A glutamate on a strand of the target, a hypervirulence associated protein TUDOR domain-containing protein from Mycobacteriaceae, marks the binding site: both CDR2 and CDR3 of the starting binder, a 118-residue nanobody, reach it. All structures and binding outcomes described here are computed rather than measured.

Target sequence: MGYRKGDIVTARRRIEGIDVPVVPAGATGTVTTTTLFGSPKRVHFEVSDGWGEKSFQVRVRRGDVEAPGAR

Starting nanobody: QVQLVESGGGMVQPGGSLRLSCAASGFTVSNYVLSWVRRAPGKGPEWVSTIYRIGGLTNYADSVKGRFTISRDNAKNTLYLQMNSLKPEDTALYYCAAYQSTSPPVHWGQGTQVTVSS

The predicted pose of the binder on its target:
Amino acid sequence: MGYRKGDIVTARRRIEGIDVPVVPAGATGTVTTTTLFGSPKRVHFEVSDGWGEKSFQVRVRRGDVEAPGAR
Amino acid sequence: QVQLVESGGGMVQPGGSLRLSCAASGFTVSNYVLSWVRRAPGKGPEWVSTIYRIGGLTNYADSVKGRFTISRDNAKNTLYLQMNSLKPEDTALYYCAAYQSTSPPVHWGQGTQVTVSS
């Protein structure tokens, strides 16, 4: 199962990163980089917190995200 | 009754320009992440560009960077793709897509055809 830059994905679980807001399970984002094997490596999310909306990239691991479904 | 409708496609010679529009109804584009995706004949979907809600951040596929510009007009509730220096390999059906971080599914338009040929 190969991912590409620009793919829209959904967080299967909570994702945390350094100096970025927590990504809640169910959040939708866009893949920005992939590994050589086609796994997502970084994903761009926008999330709300109590102080406003944040737009950032976070490193993800295998299984952290899934496609929302084929069109 | 969310709807995205693309327009502005057509036939153009190599080196030419086109501006695609994607008019949204049933939602406000400023609340969505917006993308252009294209499908060339006999090929799968290829991501072209994304504009994020926050900060006006944009990103492009390497194959179009420097030639295409994504933008939106919130007052007209419309997403745009300015395509310059068009090449035959840009020939494709161009779709717009919209998503919110908390509201799957992704919304898609029906597409507008761009044909670049001599």

Numbering is sequential along each chain and follows no antibody scheme. The glutamate, target E46, meets binder R53 and I54 from CDR2 and S101 from CDR3. Binder Y99 lies across target I8, T28 and G29, while framework W47 rests against target K5 and G6. Each step modifies the current lead, the best design so far, and is compared with it.

## Step 1: N59->D

Scoring N59->D suggests better binding to the target. The asparagine in CDR2 only grazes target K5, whereas aspartate forms a salt bridge with it. The two side chains are nearly the same size, so the added negative charge is the likely source of the gain. D59 is carried forward.

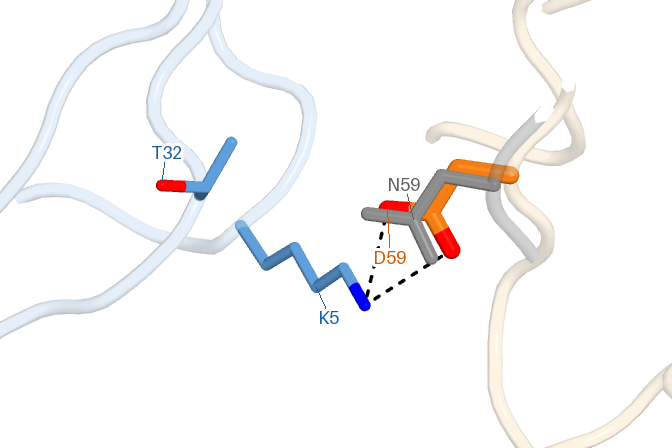
Binder N59->D beside target K5 and T32, with the old side chain in gray, the new one in orange and target residues in blue. Dashes in these pictures mark polar contacts in a single prediction; the text goes by what most predictions agree on, which may be fewer bonds.

## Step 2: R53->K and Y99->I

When R53->K and Y99->I enter the binder, predicted affinity falls sharply. Binder R53 forms salt bridges with target E46 and E53, and Y99 covers target I8, T28 and G29 while hydrogen bonding to T30. The variant cannot be placed reliably on the target. Lysine keeps the charge without arginine's broad guanidinium group, and isoleucine lacks both ring and hydroxyl, so either could be responsible. Neither is kept.

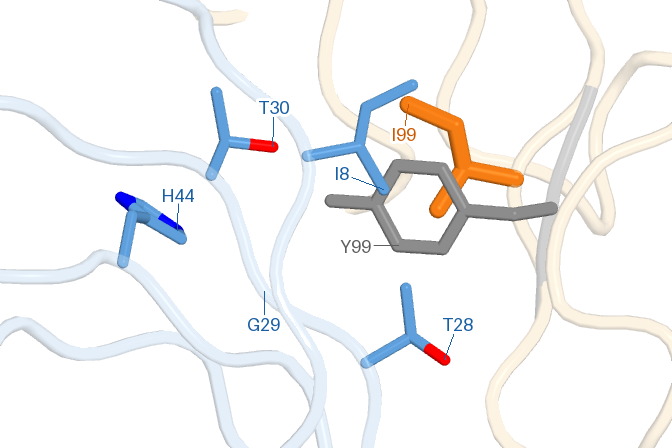
Binder Y99->I with target I8, T28, G29, T30 and H44.

## Step 3: S101->K

The S101->K variant is predicted to lose much of its affinity. In CDR3, S101 pairs backbone to backbone with target T28 and hydrogen bonds to the backbone of target E46. With lysine, no dependable binding mode emerges, probably because a long side chain does not fit so close to the target's main chain. Serine stays.

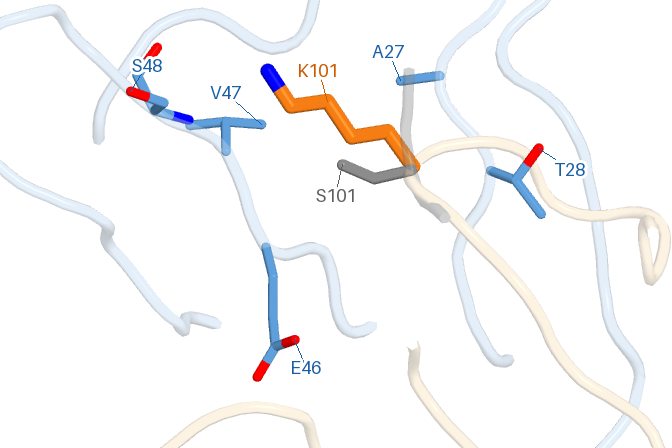
Binder S101->K, overlaid on the earlier design's pose, with target A27, T28, E46, V47 and S48.

## Step 4: L57->K and T102->S

Scoring L57->K with T102->S suggests much poorer binding. L57 in CDR2 only brushes target H44 and S55, and T102 in CDR3 has no persistent partner, yet the variant's position becomes uncertain. These sparse contacts do not explain so large a loss, and the pair is dropped.

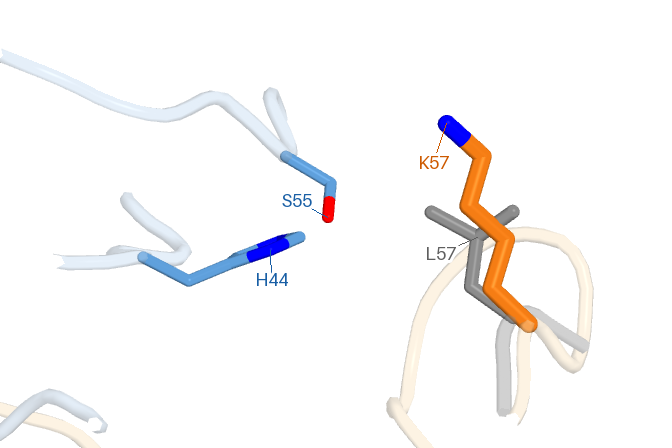
Binder L57->K, overlaid on the earlier design's pose, with target H44 and S55.

## Step 5: R53->Y and S101->Y

With R53->Y and S101->Y in the binder, computed affinity drops steeply. Tyrosine cannot replace the salt bridges from R53 to target E46 and E53, and at position 101 it puts a bulky ring where serine closely approaches target T28 and E46. Either change might explain why no convincing complex forms in the model. The current lead stands.

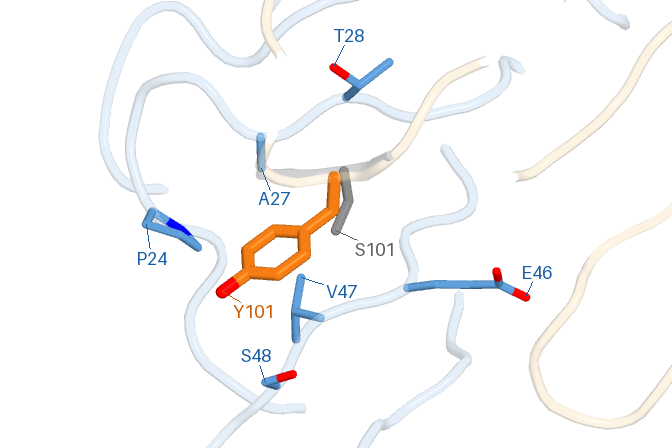
Binder S101->Y with target P24, A27, T28, E46, V47 and S48.

## Step 6: Y99->K

The Y99->K variant suffers a large loss of predicted affinity. The tyrosine lies over target I8, T28 and G29 and hydrogen bonds to T30, while the lysine variant has no well-defined placement. Glycine leaves a strand's backbone exposed, and a flat ring plausibly covers such a patch better than flexible lysine or the branched isoleucine of step 2. Y99 is retained.

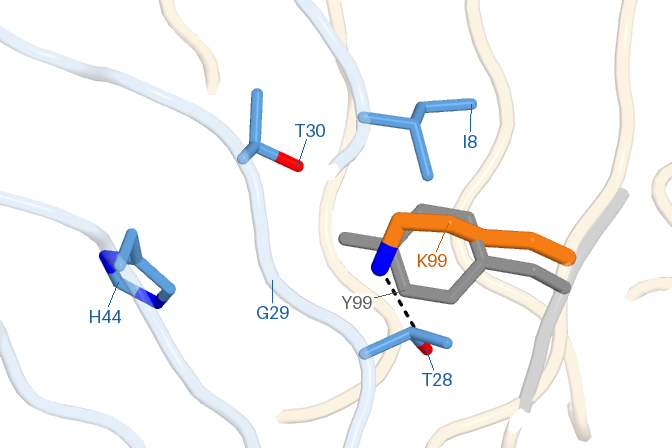
Binder Y99->K with target I8, T28, G29, T30 and H44.

## Step 7: D59->N and Q100->E

Scoring D59->N with Q100->E suggests far weaker binding. The first substitution removes the charge that pairs with target K5, and the second adds an acid at a CDR3 position in marginal contact with target T28. The resulting complex is too uncertain to interpret. The lost salt bridge probably contributes, but the share of E100 is unknown, and both are discarded.

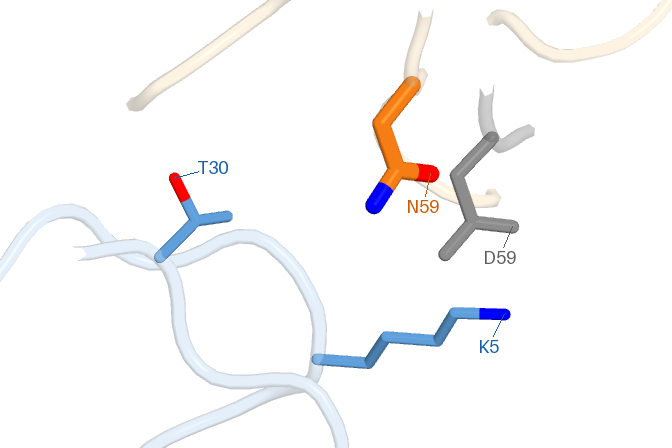
Binder D59->N with target K5 and T30.

## Step 8: I54->D

When I54->D is introduced, modelled affinity falls heavily. Binder I54 lies against target E46, E53, K54 and S55, with a hydrogen bond from its backbone to E46. Aspartate would bring a negative charge beside those glutamates and remove nonpolar surface, which may be why the variant finds no settled orientation. The current lead is unchanged.

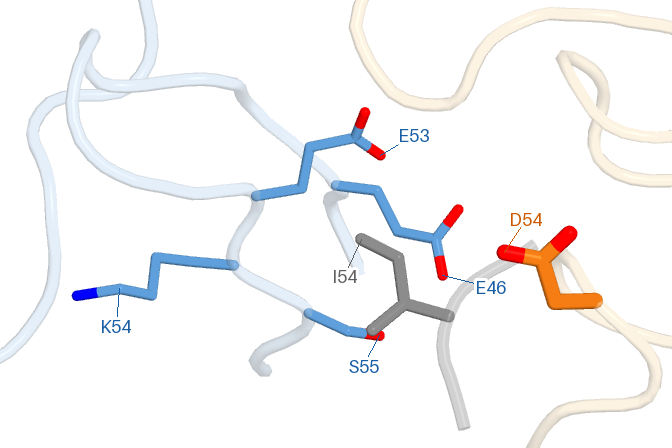
Binder I54->D, overlaid on the earlier design's pose, with target E46, E53, K54 and S55.

## Step 9: Y52->H and R53->N

The variant with Y52->H and R53->N is predicted to lose affinity. In the current lead, Y52 of CDR2 sits against target T30, H44 and E46, and R53 pairs with target E46 and E53. Histidine offers a smaller ring and asparagine no charge, but their effects cannot be separated, and the new contacts cannot be assigned with confidence. Neither is adopted.

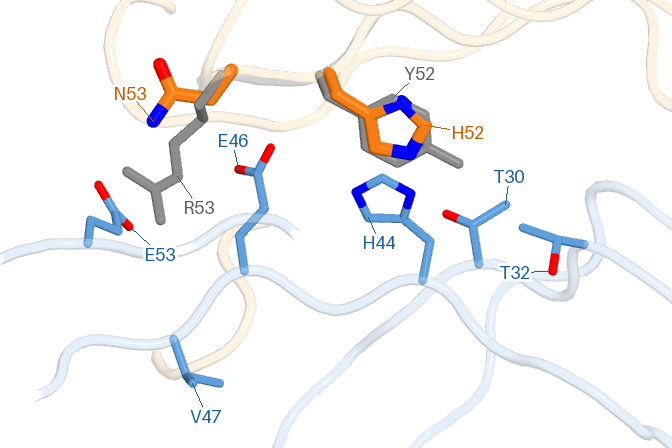
Binder Y52->H and R53->N with target T30, T32, H44, E46, V47 and E53.

## Step 10: N31->D and P104->Q

Scoring N31->D with P104->Q suggests improved binding. Position 31 in CDR1 has no lasting target contact before or after. In CDR3, Q104 lightly touches target T28 where proline had no stable partner, and binder V106 gains packing against target P68. Removing proline's backbone constraint may let the loop settle better, although this step alone cannot credit either substitution. Both join the current lead.

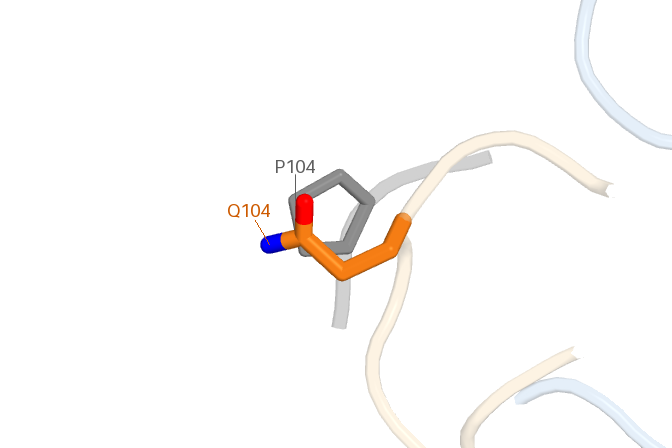
Binder P104->Q, with no target residue near enough to be drawn.

## Step 11: Q104->P

When Q104->P restores the proline, predicted affinity falls sharply. The complex, in which Q104 skimmed target T28, is no longer modelled reliably. Because binder D31 remains, this reversal isolates position 104 and shows that it matters in this background. So faint a contact hardly accounts for the effect, which suggests a role for loop conformation. Q104 stays.

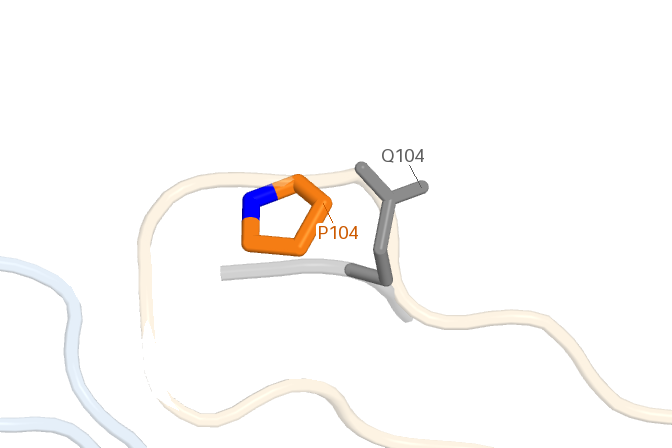
Binder Q104->P, with no target residue within drawing distance.

## Step 12: I54->V and P105->I

The variant with I54->V and P105->I gains predicted affinity. Binder V54 keeps the backbone hydrogen bond to target E46 and the packing against E46, E53 and S55, giving up target K54. Position 105 in CDR3 makes no consistent contact as either residue, but neighbouring Q104 now rests on target T10 and G26. A backbone hydrogen bond from framework P45 to target R4 is lost. Replacing another proline may let CDR3 lie closer, though neither substitution is tested alone. Both are carried forward.

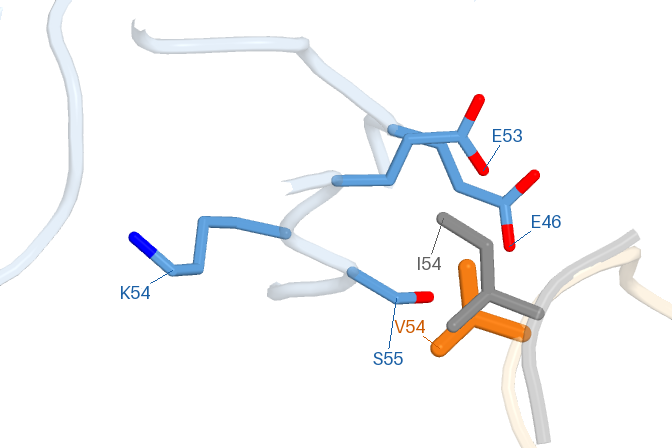
Binder I54->V with target E46, E53, K54 and S55.

## Step 13: T50->Y and R53->P

Scoring T50->Y with R53->P suggests much poorer binding. Proline has neither the charge that links R53 to target E46 and E53 nor a backbone amide hydrogen, so the backbone bond to E46 may also suffer. Tyrosine could crowd the spot where T50 of CDR2 just reaches target T30. No trustworthy complex is available to distinguish these explanations, and both substitutions are dropped.

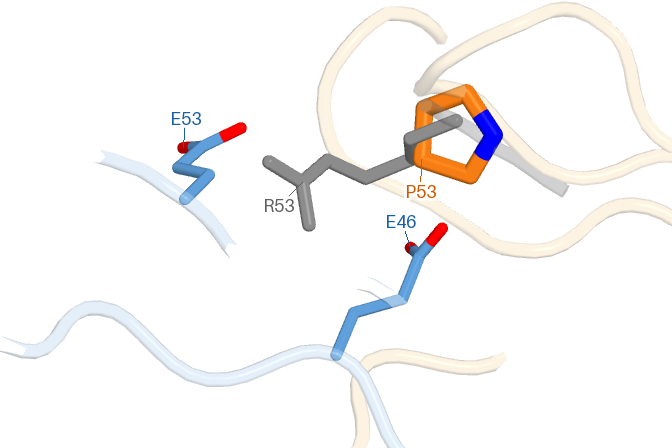
Binder R53->P, overlaid on the earlier design's pose, with target E46 and E53.

## Step 14: Y52->R and D59->E

With Y52->R and D59->E in place, computed affinity falls a long way. Binder R52 contacts and hydrogen bonds to target H44 but lacks tyrosine's packing against T30 and E46. Binder E59 loses the salt bridge to target K5 despite keeping its charge, which hints that side-chain length matters. New packing of binder S101 against target E46 does not compensate. Either substitution could drive the loss, and neither is kept.

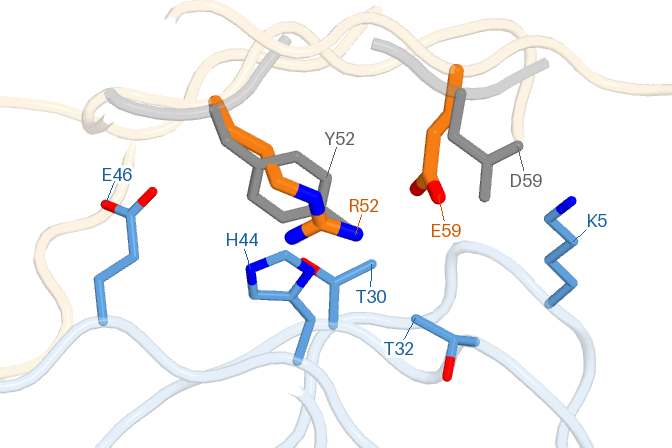
Binder Y52->R and D59->E with target K5, T30, T32, H44 and E46.

## Step 15: Y52->F and R53->N

The variant with Y52->F and R53->N is expected to lose a great deal of affinity. Phenylalanine preserves the ring that meets target T30, H44 and E46 but omits the hydroxyl, and asparagine cannot form salt bridges with target E46 and E53. The bound arrangement is unresolved. Every variant lacking binder R53 fares worse, which implicates the arginine, although each carries a second substitution. The current lead stands.

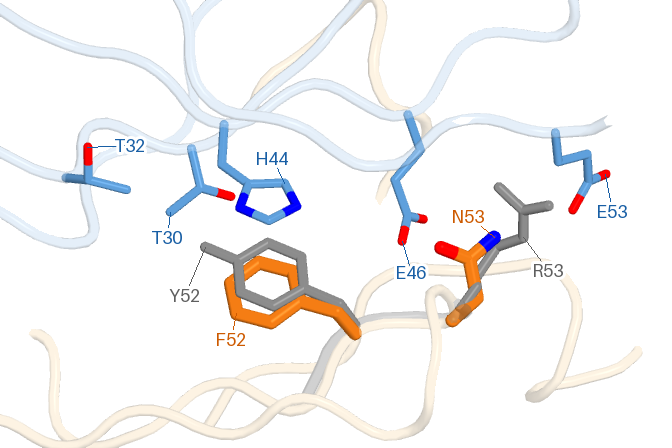
Binder Y52->F and R53->N, overlaid on the earlier design's pose, with target T30, T32, H44, E46 and E53.

## Step 16: Y52->D

Scoring Y52->D suggests far poorer binding. Tyrosine spans target T30, H44 and E46, whereas the aspartate variant yields no credible placement. This single substitution shows that position 52 matters in its own right, probably through lost ring packing, with repulsion from target E46 as a possible added cost. Y52 is retained.

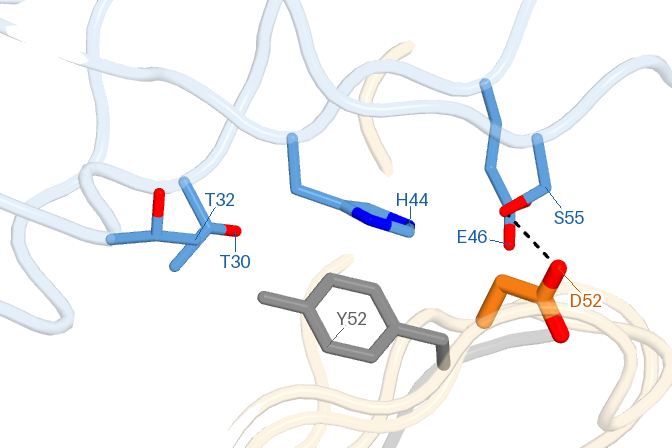
Binder Y52->D with target T30, T32, H44, E46 and S55.

## Step 17: D59->N

When D59->N is made alone, predicted affinity drops steeply. The neutral amide cannot sustain the salt bridge to target K5, and the binder's orientation becomes doubtful. Together with step 1, this supports a favourable charge pair at this position. D59 stays.

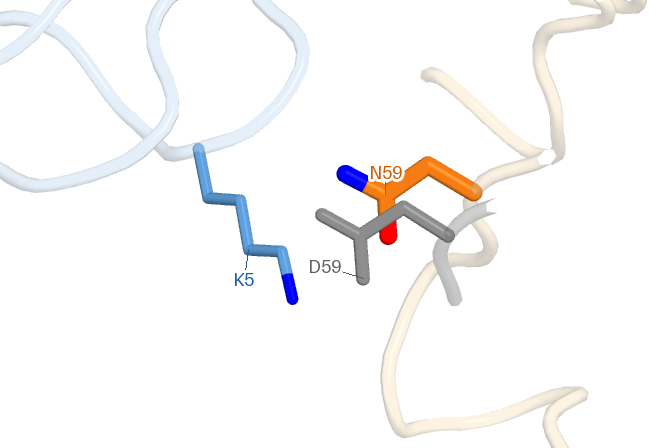
Binder D59->N with target K5.

## Step 18: V33->R

The V33->R variant loses much of its modelled affinity. V33 in CDR1 makes only glancing contact with target T30 and E46. Arginine could in principle pair with that glutamate, but no clear binding geometry results, perhaps because the space is too tight for a long, charged side chain. Valine is kept.

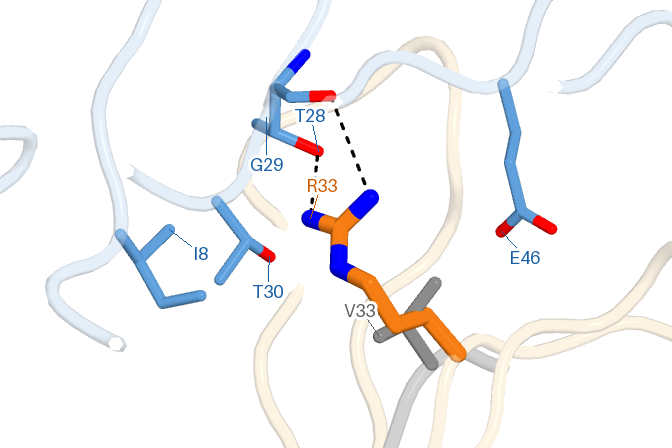
Binder V33->R with target I8, T28, G29, T30 and E46.

## Step 19: S101->Y

Scoring S101->Y suggests much weaker binding. Serine hydrogen bonds to the main chain of target T28 and E46, while the tyrosine variant cannot be positioned with confidence. The substitution is therefore harmful even without its partner from step 5. As lysine also fails here, size is the likely constraint, and S101 remains.

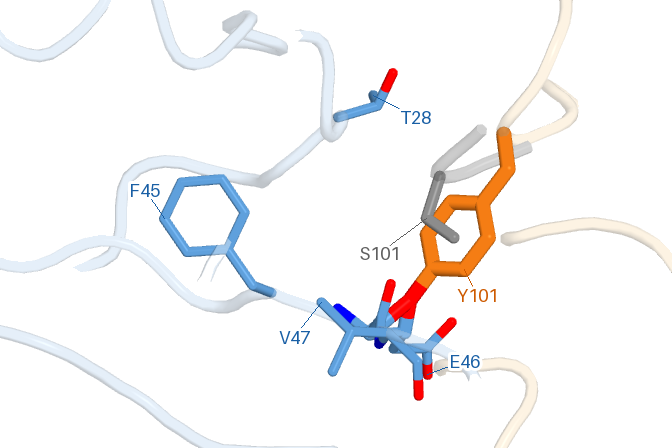
Binder S101->Y with target T28, F45, E46 and V47.

## The resulting design and the target's preferences

The best design is the lead from step 12, carrying N31->D, I54->V, N59->D, P104->Q and P105->I. It is predicted to bind far better than the starting nanobody, with moderate confidence in the modelled interface.

Final nanobody: QVQLVESGGGMVQPGGSLRLSCAASGFTVSDYVLSWVRRAPGKGPEWVSTIYRVGGLTDYADSVKGRFTISRDNAKNTLYLQMNSLKPEDTALYYCAAYQSTSQIVHWGQGTQVTVSS

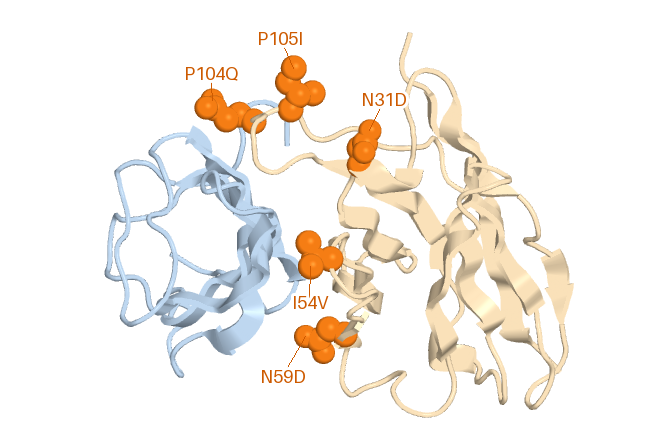
The whole final complex, with the target in pale blue, the binder in pale orange and side chains that differ from the start as orange spheres.

In CDR2, the predictions favor tyrosine at 52 against target T30, H44 and E46, arginine at 53 beside target E46 and E53, and a branched nonpolar residue, valine or isoleucine, at 54. The case for arginine rests on its contacts and on paired substitutions. Binder position 59 is best served by aspartate facing target K5: asparagine is worse, and glutamate, tried only in a pair, does not keep the salt bridge.

In CDR3, they favor tyrosine at 99 over target I8 and T28 to T30, and a small hydrogen-bonding serine at 101. The backbone of binder S103 also bonds to target T28, glutamine at 104 meets target T10 and G26, and binder V106 supplies nonpolar contact with target I8 and P68.

The predictions argue against large side chains at binder positions 33 and 101, acids at 52 or 54 near the target's glutamates, loss of the ring at 99, and proline at 104.